Scientist: How does a nanobody grip a patch of hydrophobic helix and loop, edged with charged groups? The target is a two-component system response regulator from Termititenax.

Target: MAHKIFIIDDEKSILFLSKAILVTAGYSVSTESDSTRAYQAVLNAKPDLILMDIAMPEVNGIELARNIRANPTLKDTHIFALTGMPELINEHNRIYFEKIIIKPFHMDSLLAELKNFFAGQIVAAYAEKK

Starting nanobody: QVQLVESGGGLVQAGGSLRLSCAASGRADGLFLIGWFRQAPGKEREIVGAIAWNSGFEYYADSVRGRVTISRDYAQNTVYLQMNSLKPEDTAVYYCAALNPLGLYFSEFSLAYDYWGQGTQVTVSS

Structure prediction before any mutation:
């Protein structure tokens, strides 16, 4: 069963590239370019991981991440921040994110981060069942 | 190691249609992303659209959305750009390009294409 990744970024060319790469790598991928619709779209999809651009117009990614963390039906959804403005993340809002990936980054580095993250999730789930 | 050859350009009246072709030769299994770009006189080169070779996912720039379609012919290693309802402002040299995504910086999408064709002229008369 493929891991479900949801990508949120207002730049449609970035969504296209990321989706094409991640689907080829074996992930199930959904995207949203409209930050005002992103929360409901995530709630409907219930993804395993969100790749979220922080500096979006309309609704910023910090506020969106806070709302996702506050919803218990999304308790198993994890969030990676993808940002060219890491200064927007501070000690108070850092807790919403599993990882913070600073733009620009190599796509092969993102693939390695995802592979490592999901491998660690399998190990953690296995240990909890014991 | 991939060569790209565009064809199908020409003179067309406003409202008309053209189909451009991008034939790839060399290592076809290295194709991942094929993009179409255009450059009008005095302007910067801009993306028109792109297709992911294996998955078939398509991207279109807002300036052409609804008027162009990208498709592929797997047997001939060819990508097509079908352009409809052409306007004089579509006059440009059209290029195809191939992308290797593994070395790509996320924010440098338009600068990362490894292989470019020589271009084909499209002229739309009013």
């Amino acid at each position: 069963m493929a891991h479900k990744i949801f990508i949120i970024d207002d730049e449609k060319s970035i969504l296209f590239l990321s989706k094409a790469i991640l689907v080829t790598a074996g992930y199930s991928v959904s995207t949203e370019s409209d930050s005002t619709r992103a929360y409901q779209a995530v709630l409907n999809a219930k993804p395993d991981l969100i790749l979220m651009d922080i500096a979006m117009p309309e609704v910023n990614g910090i506020e969106l991440a806070r709302n996702i963390r506050a919803n218990p039906t999304l308790k198993d959804t994890h969030i990676f921040a993808l940002t060219g403005m890491p200064e927007l993340i501070n000690e108070h809002n850092r807790i919403y994110f599993e990882k913070i990936i600073i733009k620009p980054f190599h796509m092969d580095s993102l693939l390695a981060e995802l592979k490592n993250f999901f491998a660690g999730q399998i190990v953690a789930a296995y240990a909890e069942k014991k | 190691q991939v060569q790209l050859v565009e064809s199908g350009g020409g003179l067309v009246q406003a409202g008309g249609s053209l189909r451009l072709s991008c034939a790839a030769s060399g290592r076809a299994d290295g194709l991942f992303l094929i993009g179409w770009f255009r450059q009008a006189p005095g302007k910067e080169r801009e993306i028109v659209g792109a297709i992911a070779w294996n998955s078939g996912f398509e991207y279109y720039a807002d300036s052409v959305r609804g008027r162009v379609t990208i498709s592929r012919d797997y047997a001939q290693n060819t990508v097509y750009l079908q352009m409809n309802s052409l306007k004089p402002e579509d006059t440009a040299v059209y290029y195809c390009a191939a992308l290797n995504p593994l070395g790509l910086y996320f924010s440098e999408f338009s600068l990362a294409y490894d292989y470019w064709g020589q271009g084909t002229q499209v002229t739309v008369s009013s």

Colleague: It needs to cover the nonpolar side chains while satisfying any polar groups it buries. All structures and binding outcomes here come from computation, not measurement. Numbering runs sequentially along each chain, with no antibody scheme. Every mutation is in the binder, and each mutant is compared with the template, the best design so far.

Scientist: Take Y59R with F106G. Y59, in CDR2, rests on target K12, S13 and F16. F106, in CDR3, contacts target I14, S18, K103, F105 and M107. Would this mutant be preferred?

Colleague: No, the template is predicted to bind far better. No reliable pose emerges, perhaps because two well-packed rings disappear together.

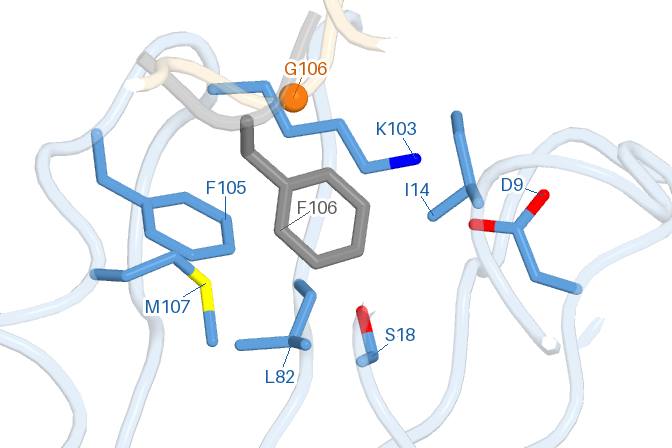
F106G near target I14, F105 and M107, with the old side chain gray, the new residue orange and the target blue. Only one of the repeated predictions is pictured each time, with dashes for its possible hydrogen bonds; a bond that most other predictions lack is treated as absent in the text.

Scientist: In CDR3, L102 grazes target D108 and L111, while A112 makes no lasting contact. Does L102K with A112N hold more tightly?

Colleague: Seemingly yes, in the model, so this becomes the template. K102 only brushes target D108, and N112 stays clear. Charge attraction may help, but the contacts don't explain the gain.

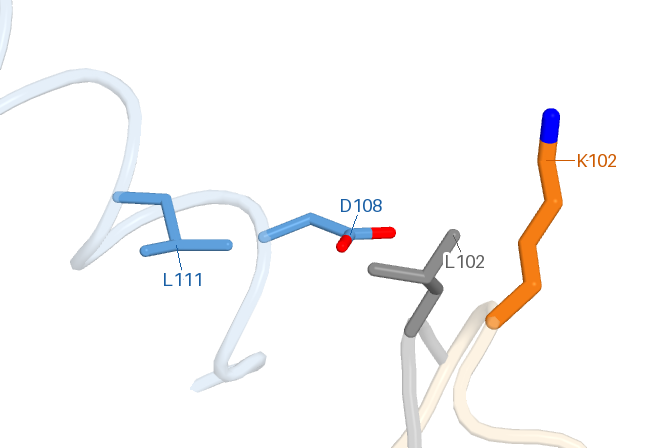
L102K beside target D108 and L111.

Scientist: F57, in CDR2, covers target F16, K19, A20 and V23. F109, in CDR3, meets target S13, F16 and L17. Which way does binding move with F57P and F109Q?

Colleague: Sharply downward in the prediction, with no dependable pose. Target F16 probably loses cover from two sides, and proline may distort CDR2.

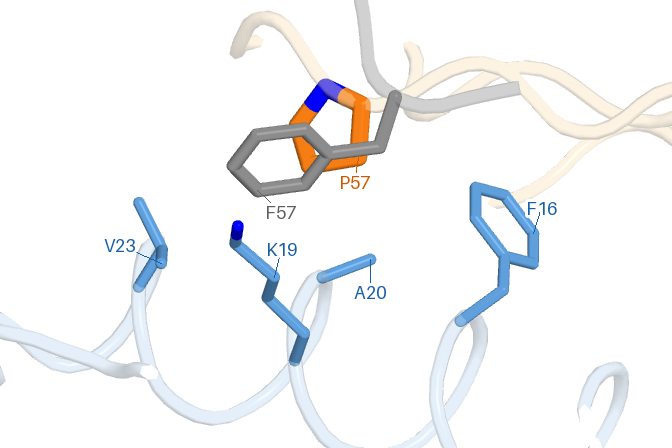
F57P with target F16, K19, A20 and V23.

Scientist: Any benefit from F32V with Y59W? F32, in CDR1, lies on target A20 and I21, and Y59 on target K12, S13 and F16.

Colleague: None. The pair is a large predicted liability and yields no convincing complex. Valine may fall short, or tryptophan may crowd the helix.

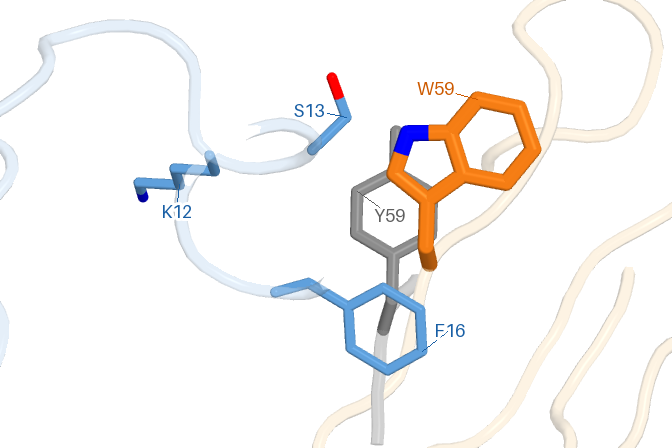
Y59W with target K12, S13 and F16.

Scientist: A52, in CDR2, touches target F16, and F106 sits against target I14, K103, F105 and M107. Your verdict on A52V with F106S?

Colleague: Much looser, as modelled, and without a settled pose. I suspect serine, which is too small and polar to replace the ring's packing.

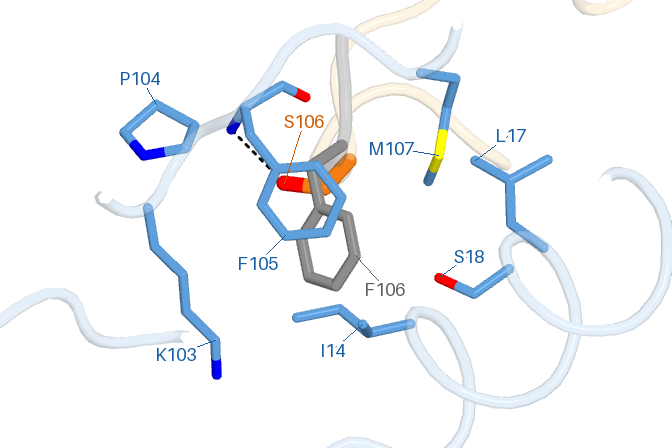
F106S among target I14, K103, F105 and M107.

Scientist: F32 contacts target A20 and I21, and the backbone of G103, in CDR3, hydrogen-bonds to target H106. Would F32Y with G103L be preferred?

Colleague: No, the prediction strongly favors the template and cannot place the mutant reliably. The loop may need glycine's flexibility, or the new hydroxyl may fit poorly.

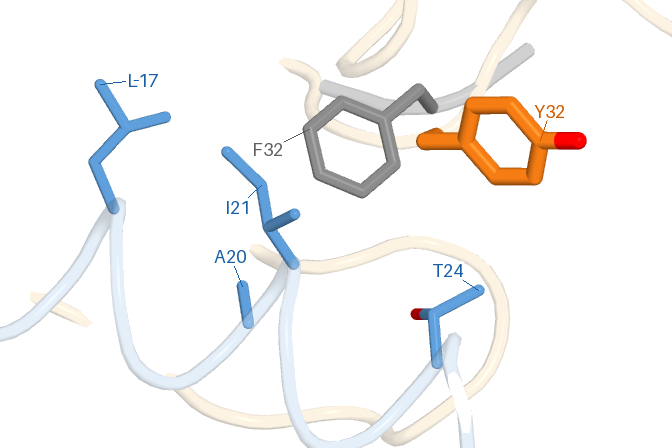
F32Y near target A20, I21 and T24.

Scientist: Y105, in CDR3, lies against target F105 and H106, hydrogen-bonding to the latter. Does Y105Q grip more tightly when F32M also replaces the ring on target A20 and I21?

Colleague: Seemingly not; the predicted grip stays similar, and the template stands. M32 reaches target I21 and T24, while Q105 meets target P104 and keeps the H106 bond. Neither ring appears indispensable.

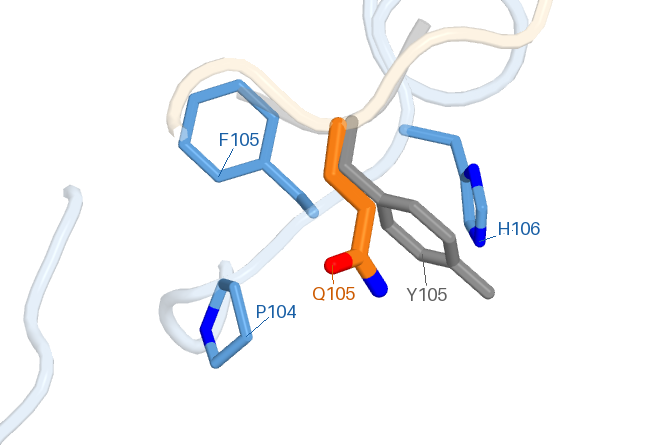
Y105Q with target P104, F105 and H106.

Scientist: Where does binding go with Y105M and F109I? Y105 still touches target F105 and H106, and F109 target S13, F16 and L17.

Colleague: Upward, by prediction, and both are carried forward. M105 spans target P104, F105 and H106 without the hydrogen bond. I109 keeps target S13 and F16, and binder L104 gains target M107. Aliphatic side chains may let the loop settle better.

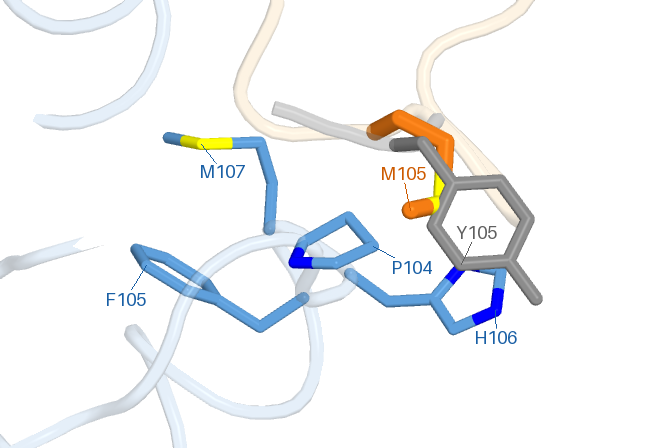
Y105M with target P104, F105, H106 and M107.

Scientist: L33, in CDR1, leans on target F16, while A52 now only skims target F16 and A20. Any benefit from L33M with A52V?

Colleague: Yes, a predicted benefit, and both join the template. M33 reaches target F16 and L17, and V52 packs against F16, plausibly filling gaps. That makes F106S the likelier culprit in the earlier mutant containing A52V.

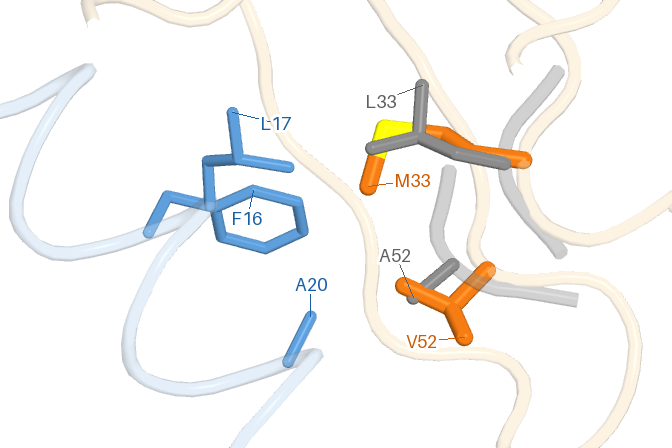
L33M and A52V with target F16, L17 and A20.

Scientist: F106 now nestles among target I14, S18, L82, K103, F105 and M107. Neighboring S107 grazes target S13, I14 and L17. Tighter, looser or the same with F106L and S107D?

Colleague: Far looser, the model says. L106 keeps the backbone bond to target F105 but touches only L17, S18 and F105, apparently underfilling the pocket. D107 also brings a charge near nonpolar target I14 and L17.

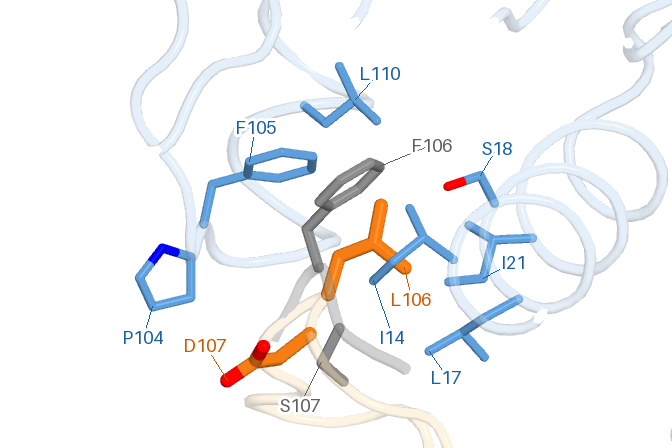
F106L and S107D near target I14, L17, S18 and F105.

Scientist: L104, in CDR3, contacts target L17, I21 and M107, and F106 occupies that same pocket. Would L104V with F106Y be preferred?

Colleague: Yes, it is predicted to bind better and becomes the template. Y106 retains the ring's contacts and adds a hydrogen bond to target D9. V104 gives up packing on target M107 but keeps their backbone bond. The D9 bond is a plausible cause, though neither mutation is tested alone.

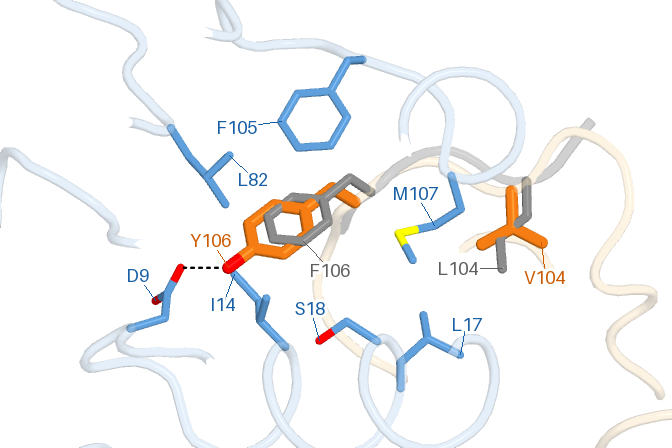
F106Y and L104V with target D9, I14, L17, F105 and M107.

Scientist: P101, in CDR3, has no stable target contact in this template. Does P101L hold on more tightly?

Colleague: Seemingly yes, as computed, and it is kept. L101 reaches target I21, although binder M33 loses target F16 and L17. This mutation earns the credit alone, probably by burying more hydrophobic surface.

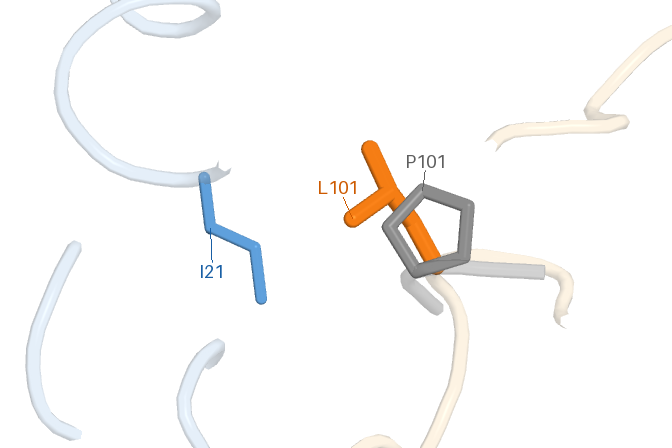
P101L beside target I21.

Scientist: Y59 rests on target S13 and F16, and L99, in CDR3, just brushes target L17. Which direction with Y59R and L99Y?

Colleague: Steeply downward in the prediction, with no trustworthy pose. Both mutants containing Y59R fare badly, possibly because arginine nears target K12, but each carries another mutation.

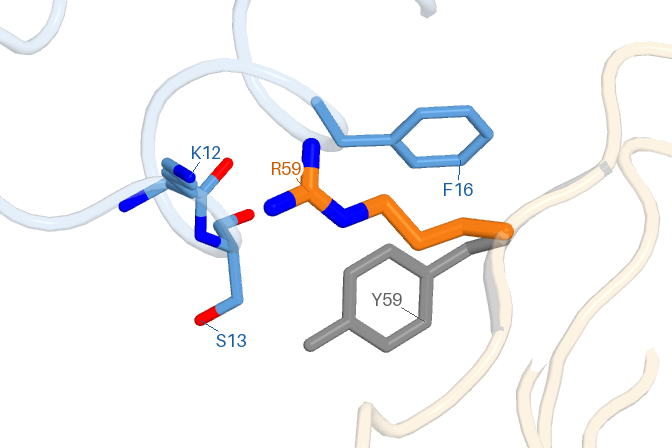
Y59R laid onto the earlier design's pose, with target K12, S13 and F16.

Scientist: Any benefit from L99M with Y106I? L99 grazes target L17, while Y106 fills its pocket and bonds to target D9.

Colleague: None; the modelled loss is large. M99 makes no lasting contact, and I106 loses target D9, S18, L82 and K103. A short, branched side chain probably cannot reach deep enough.

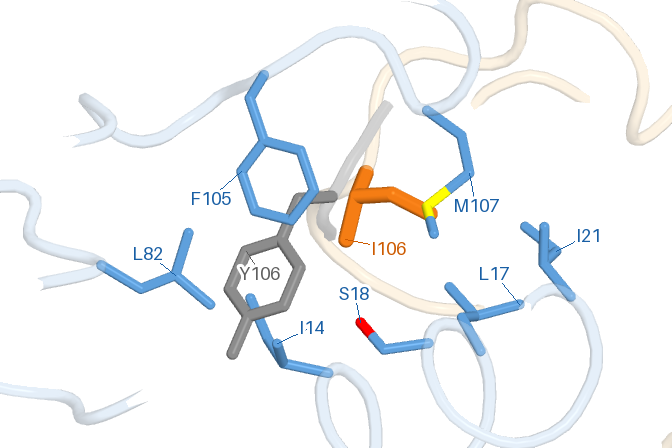
Y106I among target I14, S18, L82, F105 and M107.

Scientist: F57 now touches only target F16, and Y106 still holds the pocket and target D9. Your verdict on F57L with Y106W?

Colleague: Looser, by prediction. L57 contacts target F16 and A20. W106 reaches target I7 and L110 but loses D9 and K103, so extra bulk may not compensate for the missing hydrogen bond.

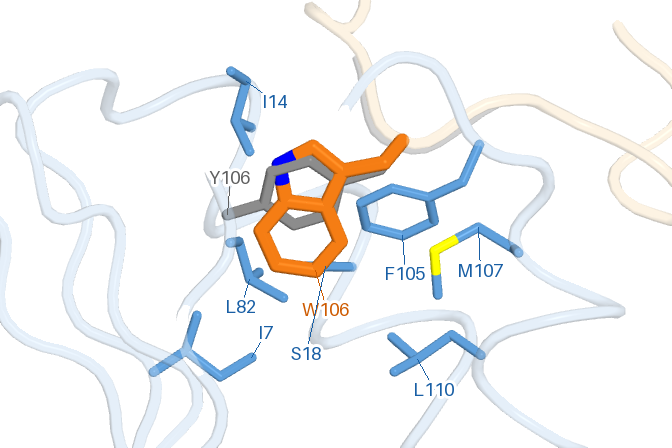
Y106W among target I7, I14, L82, F105 and L110.

Scientist: F32 covers target A20, I21 and T24, and M105 covers target P104, F105 and H106. Would F32H with M105W be preferred?

Colleague: No, the template is expected to bind far better. W105 keeps the same neighbors, whereas H32 makes no stable contact. Histidine is probably too polar for that patch.

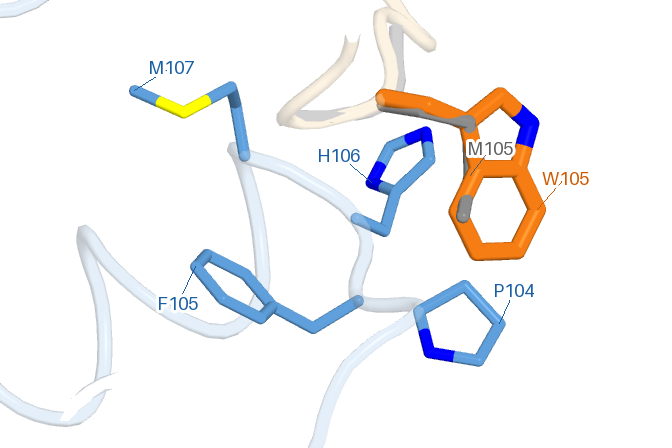
M105W with target P104, F105, H106 and M107.

Scientist: Which design comes out best, and what does this target want?

Colleague: The best carries L33M, A52V, P101L, L102K, L104V, Y105M, F106Y, F109I and A112N. It is predicted to bind far better than the start, with a confidently modelled interface.

Final nanobody: QVQLVESGGGLVQAGGSLRLSCAASGRADGLFMIGWFRQAPGKEREIVGAIVWNSGFEYYADSVRGRVTISRDYAQNTVYLQMNSLKPEDTAVYYCAALNLKGVMYSEISLNYDYWGQGTQVTVSS

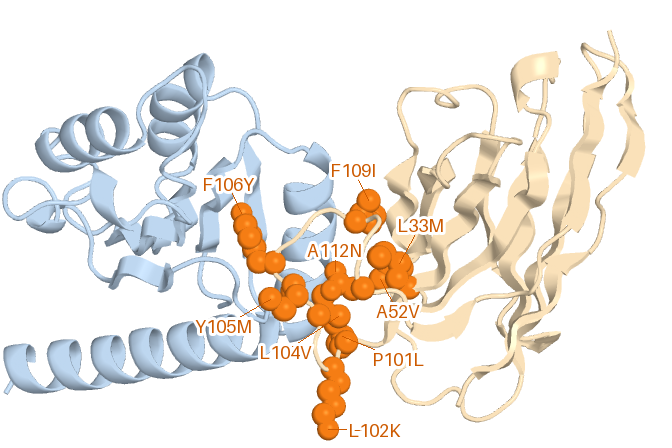
The final complex, with the target pale blue, the binder pale orange and side chains differing from the start as orange spheres.

Colleague: The predictions favor a six-membered aromatic ring at binder position 106, ideally tyrosine reaching target D9. Backbone hydrogen bonds from binder G103, V104 and Y106 to target H106, M107 and F105 fasten CDR3, with methionine at 105 lying alongside.

On the helix, they favor hydrophobic cover: binder V52, F57, Y59 and I109 around target F16, and binder F32, L101 and V104 around target I21. They disfavor smaller residues or tryptophan at 106, arginine at 59, and polar replacements at 32 or 109, though these cautions all rest on paired mutations.